# Nanobody interactions with RNA polymerase subunit Rpo11

The target is the archaeal DNA-directed RNA polymerase subunit Rpo11.

Target sequence: MKINILERSDKEIYVEMDITDMTLLHPLVEVLIRDKTVDVAEYKIGHPELDKPVLHVKTKSGKPETAIKRASKNIIETFTDLKAGFEKEF

Starting nanobody, numbered sequentially along the chain: QVQLVESGGGLVQAGGTLKLSCAASGSTSGINMMAWYRQAPGKQRELVASINSDGSVDYADSVKGRFTISKDNAENTLYLRMNSLKPEDTAVYYCKALSLEGGSLYFYWGQGTQVTVSS

Structure prediction before any mutation:
């Protein structure tokens, strides 16, 4: 997945994402919204067939890049737990 | 509000050169990124090249070394110089801009210009 940083400052980032499955953005934003360091987390899509989504993260503390990495790790851990649960029953 | 108008398309022989222009007008001070996309018949629109406001550029692998994106900030005009054109480059070429205006992100597209490369 290619990532294009459109604008970045100490507390704010806009990231264009070349993502094929838009449903992956919902859990990312949901985790970011619940992060205590995050002020704003949203994504915007222009034309759904033509435009790439843009993730917007603004932090109260720490860098927005760090918050995004932490959110991604949390999602990975959630799916790892899901996999382990199924492996117990199979 | 931003308006984008492409020009410079046409018919060219394989191996030839074209230069596309995209004039941006209106409230252009918020533009963070401009890009060229292309769409061949029956295919999805694909990124060709992009340029961010800090001058950083990206190219599709299929055009690296042949195409050059540039922007004249004084004239708010995006360029695509296309060298060593191939029949596979035949497409409608579209200009795109992303603009951050008053804390909101806006997506703009031009109407496109046809490039036809004959063998």
């Amino acid at each position: 997945m290619k990532i294009n940083i459109l604008e970045r400052s100490d507390k704010e980032i806009y990231v264009e994402m070349d993502i094929t499955d838009m449903t992956l953005l919902h859990p990312l934003v949901e985790v970011l919204i619940r992060d205590k360091t995050v002020d704003v987390a949203e994504y915007k899509i222009g034309h759904p067939e033509l435009d790439k989504p843009v993730l917007h993260v603004k932090t109260k503390s720490g860098k927005p890049e760090t918050a995004i990495k932490r959110a991604s790790k949390n999602i990975i851990e959630t799916f790892t737990d899901l996999k382990a649960g199924f492996e117990k029953e199979f | 509000q931003v308006q984008l108008v492409e020009s410079g398309g046409g018919l060219v022989q394989a191996g030839g050169t074209l230069k596309l222009s995209c004039a941006a007008s209106g409230s252009t001070s918020g533009i963070n990124m401009m890009a060229w996309y292309r769409q061949a018949p029956g295919k999805q629109r694909e990124l060709v090249a992009s340029i961010n406001s800090d001058g950083s550029v990206d190219y599709a692998d299929s055009v690296k070394g042949r195409f050059t994106i540039s922007k004249d900030n004084a004239e708010n005009t995006l360029y695509l110089r296309m060298n060593s054109l191939k029949p596979e480059d035949t497409a409608v070429y579209y200009c795109k801009a992303l603009s951050l205006e008053g804390g909101s992100l806006y997506f703009y597209w031009g109407q496109g210009t046809q490039v036809t490369v004959s063998s």

All structures and binding effects described here are computed, not measured.

## Contacts from CDR2 and CDR3

The first mutant, D58W, replaces a CDR2 aspartate that only grazes target Lys2. It is predicted to underperform the starting design, our initial reference, and is set aside. No reliable pose emerges, and so faint an original contact does not explain the loss.

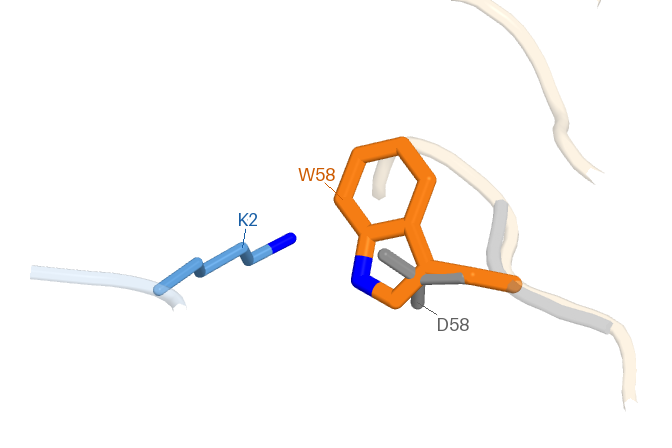
D58W near target Lys2, overlaid on the earlier design's pose, with the old side chain gray, the new one orange and target residues blue. The close-ups each come from a single predicted structure, whose polar contacts are dashed; the discussion ignores those that don't recur across predictions.

K96H changes a CDR3 lysine that forms salt bridges with target Glu16 and Asp51. The mutation appears highly detrimental to predicted binding, and the complex cannot be modelled with confidence. Histidine is shorter and mostly neutral, so it probably cannot satisfy these carboxylates. Lys96 stays.

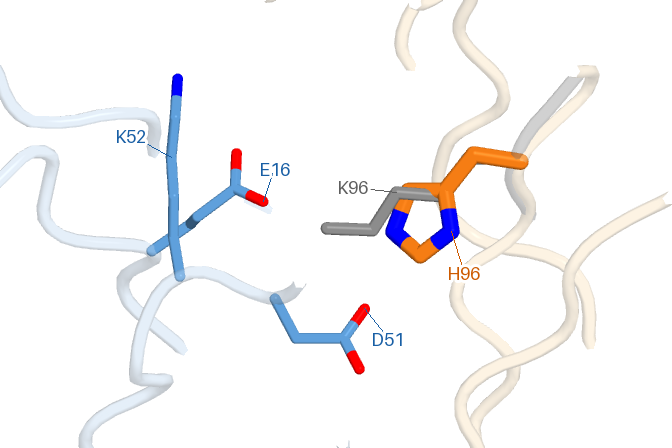
K96H with target Glu16, Asp51 and Lys52.

L98I alters a CDR3 leucine resting on target Leu6. It raises predicted affinity and becomes the reference. Ile98 keeps the Leu6 contact, while binder Leu105 gains packing against target Tyr14 and Lys44. The β-branched side chain may settle the loop more closely against the target's strands.

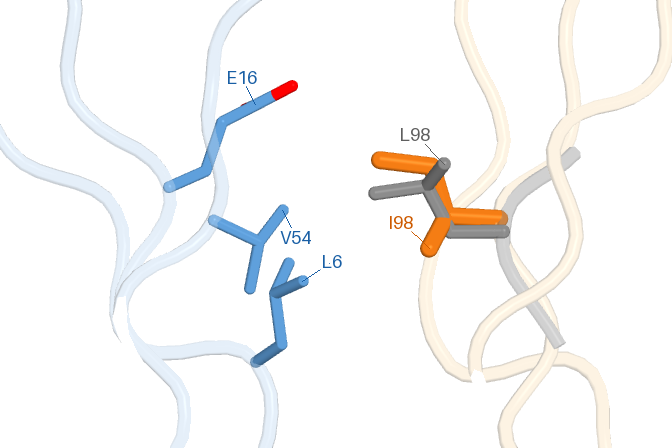
L98I with target Leu6, Glu16 and Val54.

Y59D+F107L changes both loops. In CDR2, Tyr59 brushes target Lys2; in CDR3, Phe107 lies against target Lys44, Gly46, Asp51 and Val54. This mutant is predicted to fall far short of the reference and is dropped. Its pose is uncertain. Losing the well-packed phenylalanine is a plausible cause, but the pair alone cannot tell us which mutation is responsible.

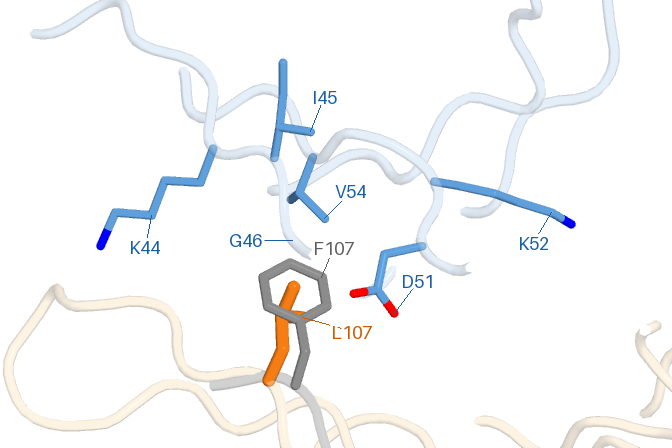
F107L with target Lys44, Ile45, Gly46, Asp51, Lys52 and Val54.

## CDR3 near target Tyr14

G103Q adds a side chain to a glycine in marginal contact with target Tyr14. It appears essentially inconsequential for predicted binding, so Gly103 remains. The glutamine only skims target Glu12, Tyr14 and Lys58, suggesting that it finds room but no firm partner.

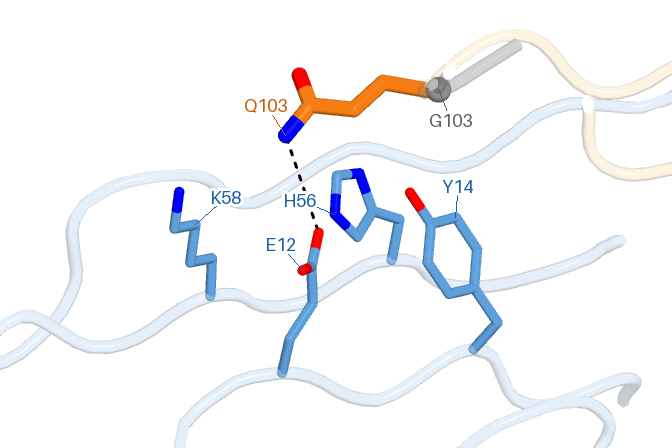
G103Q with target Glu12, Tyr14, His56 and Lys58.

L100Y puts an aromatic ring in place of a leucine packed against target Tyr14. It sharply lowers predicted affinity and is not kept. With no dependable pose to inspect, we can only infer that tyrosine is too bulky or too polar for this spot.

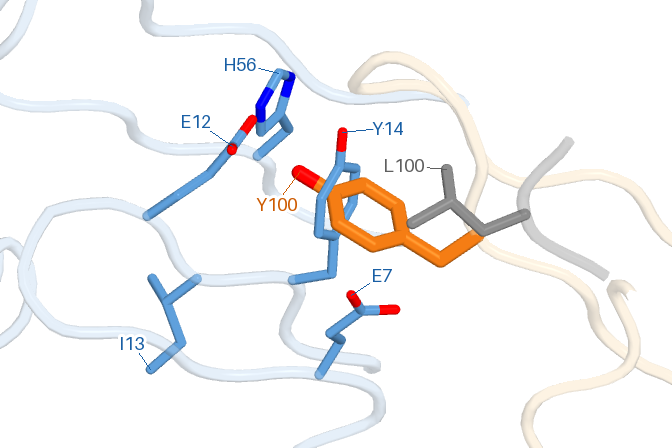
L100Y overlaid on the earlier design's pose, with target Glu7, Glu12, Ile13, Tyr14 and His56.

## CDR1, CDR2 and the target's N-terminal region

Y59K replaces the binder tyrosine that brushes target Lys2. The mutant roughly matches the reference in predicted binding and is not adopted. Lys59 makes the same glancing contact, so this position probably contributes little to the interface.

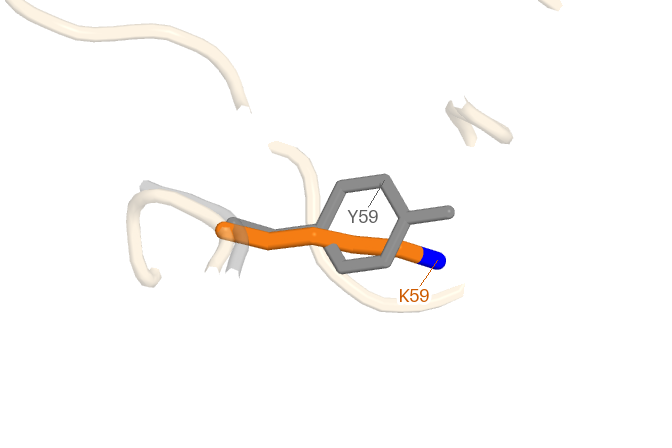
Y59K, with no target residue near enough to be drawn.

N32K changes a CDR1 asparagine that hydrogen-bonds to target Glu7. It appears beneficial to predicted binding and joins L98I in the reference. Lys32 forms a salt bridge with Glu7, and binder Leu100 now packs against that glutamate too. A long, positive side chain likely suits the carboxylate better than a neutral amide does.

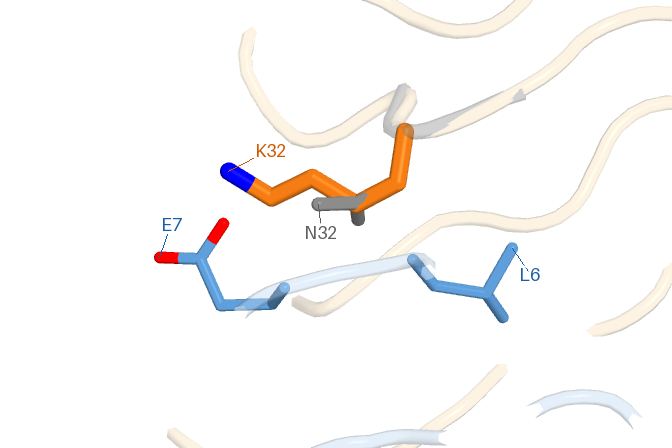
N32K with target Leu6 and Glu7.

D58W is now tried in this background, where binder Asp58 forms a salt bridge with target Lys2. It leaves predicted affinity about unchanged, and Asp58 stays. Trp58 packs against the lysine, perhaps offsetting the lost charge pair. The same mutation hurts the starting design in the predictions, so its effect seems to depend on the rest of the binder.

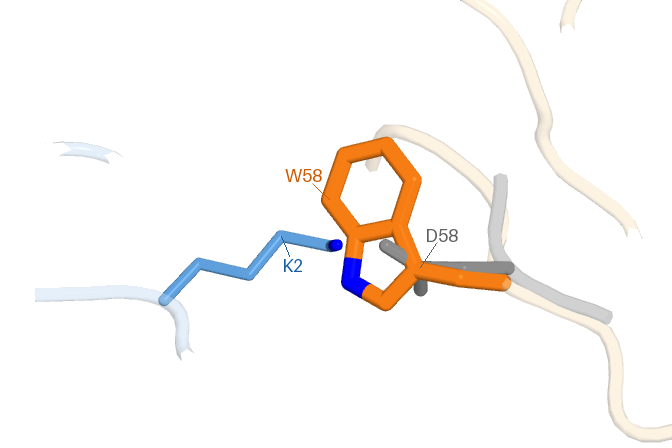
D58W beside target Lys2.

## CDR3 across the target's strands and adjoining loop

F107I replaces the ring lying on target Lys44, Gly46, Asp51 and Val54 with a branched aliphatic group. The mutant is predicted to bind far more weakly than the reference and is discarded. No convincing pose is found. Isoleucine is hydrophobic, but probably cannot cover the surface that a flat ring does.

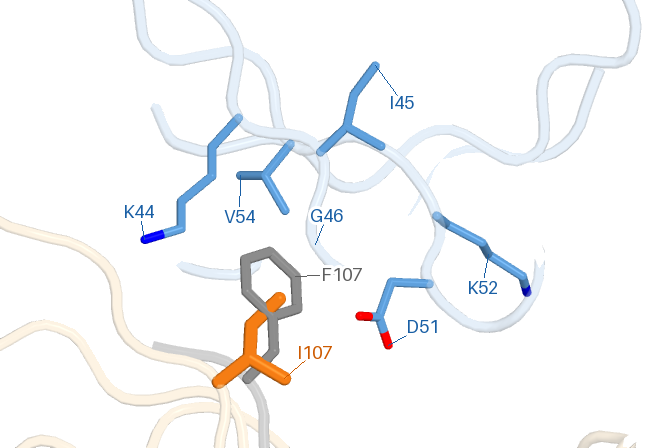
F107I with target Lys44, Ile45, Gly46, Asp51, Lys52 and Val54.

I98F enlarges the binder residue that sits on target Leu6. It appears strongly detrimental to predicted binding and leaves the pose unresolved, so Ile98 stays. Since leucine and isoleucine both fit here, the space probably suits a medium aliphatic side chain and is crowded by a ring.

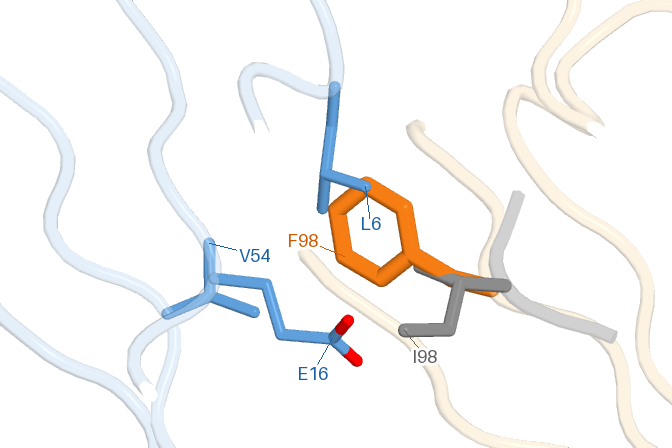
I98F with target Leu6, Glu16 and Val54.

K32L+F107H changes both the lysine paired with target Glu7 and the phenylalanine spanning target Lys44, Gly46, Asp51 and Val54. Together they greatly reduce computed affinity, and neither is kept. Leu32 packs on target Leu6 and Glu7 without a salt bridge, while His107 retains only Gly46 and Asp51.

The changes spread further: binder Lys96 loses its salt bridge to target Glu16, and binder Leu100 and Leu105 lose their packing on target Glu7 and Lys44, respectively. CDR3 seems to loosen, though we cannot apportion the effect between the mutations.

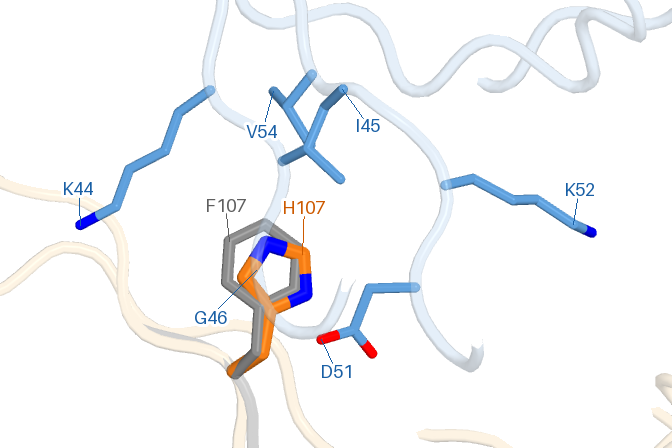
F107H with target Lys44, Ile45, Gly46, Asp51, Lys52 and Val54.

F107V places a small side chain where the ring covers the patch around target Gly46 and Val54. The mutant trails the reference by a wide margin in predicted binding and is set aside. Its placement is uncertain, but valine presumably leaves even more of the patch bare than isoleucine does.

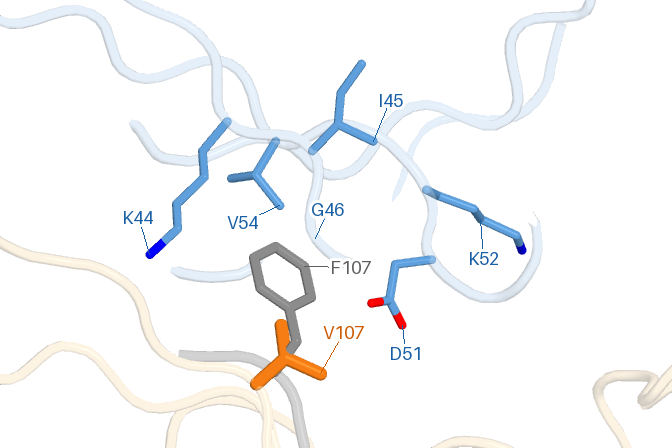
F107V with target Lys44, Ile45, Gly46, Asp51, Lys52 and Val54.

F107L, previously paired with Y59D, now replaces the same ring on its own. It appears severely detrimental to predicted binding, gives no trustworthy pose and is dropped. It could therefore account for the earlier pair's result, although the background differs. Hydrophobicity alone seems insufficient at position 107.

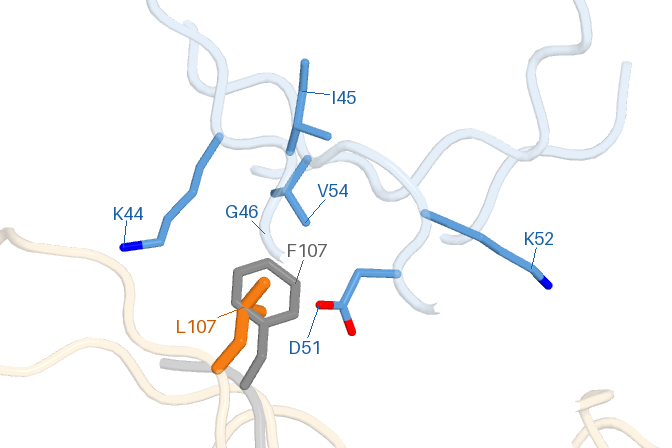
F107L alone, with target Lys44, Ile45, Gly46, Asp51, Lys52 and Val54.

L100F+F107I adds a ring where leucine touches target Glu7 and Tyr14, and removes the ring beside target Gly46 and Val54. The pair lowers predicted affinity steeply and is not retained. The pose is again unresolved. Because F107I alone already causes a large modelled loss, we learn little about Phe100.

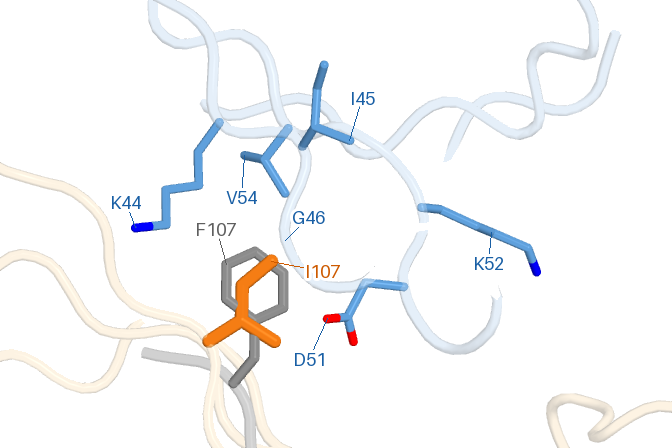
F107I from the double mutant, with target Lys44, Ile45, Gly46, Asp51, Lys52 and Val54.

L100I+L105P changes two CDR3 leucines. Leu100 packs on target Glu7 and Tyr14. Leu105 packs on target Tyr14, Lys44 and Val54, and its backbone hydrogen-bonds to Lys44. This mutant is predicted to outperform the reference and replaces it.

Ile100 preserves its predecessor's contacts. Pro105 gives up Tyr14 but keeps the other packing and the hydrogen bond, while the backbone of binder Gly103 gains a hydrogen bond to target Tyr14. Proline and β-branching both restrict backbone motion and may hold the loop in a favorable shape, but neither mutation is tested alone.

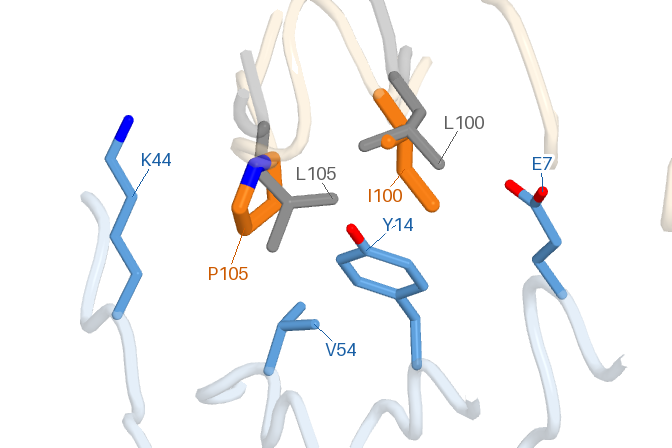
L100I+L105P with target Glu7, Tyr14, Lys44 and Val54.

## The whole interface

The best design carries N32K+L98I+L100I+L105P. It has a confidently modelled interface and is predicted to bind far better than the starting nanobody.

Final sequence: QVQLVESGGGLVQAGGTLKLSCAASGSTSGIKMMAWYRQAPGKQRELVASINSDGSVDYADSVKGRFTISKDNAENTLYLRMNSLKPEDTAVYYCKAISIEGGSPYFYWGQGTQVTVSS

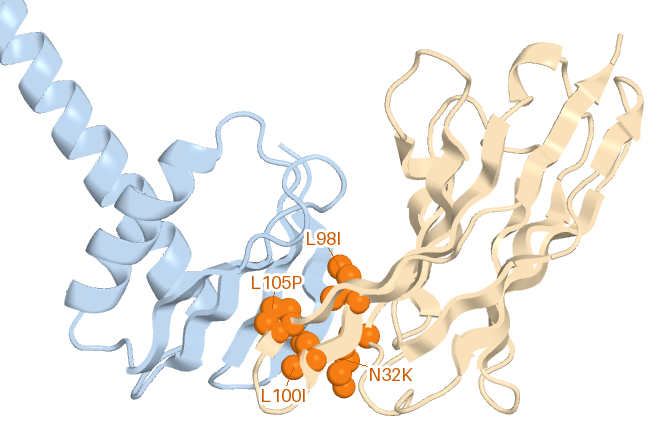
The final complex, with the target pale blue, the binder pale orange and side chains that differ from the start shown as orange spheres.

The predictions favor positive charge opposite the target's acidic residues: binder Lys96 against Glu16 and Asp51, and binder Lys32 against Glu7. They also favor phenylalanine at binder position 107, spread over target Lys44, Ile45, Gly46, Asp51 and Val54. Along the target's strands they prefer compact nonpolar side chains, with binder Ile98 on Leu6 and the pairing of Ile100, on Glu7 and Tyr14, with Pro105, on Lys44 and Val54.

Other contacts persist but are never varied. Binder Met33 packs on target Leu6, and binder Asn52 hydrogen-bonds to target Asn4 and the Ile5 backbone. In the framework, Arg45 and Trp109 rest on target Leu50, and Trp109 hydrogen-bonds to target Asp51.

The substitutions at binder positions 58, 59 and 103 offer no predicted gain. Above all, the models argue against histidine at 96, phenylalanine at 98, tyrosine at 100, and leucine, isoleucine or valine in place of Phe107.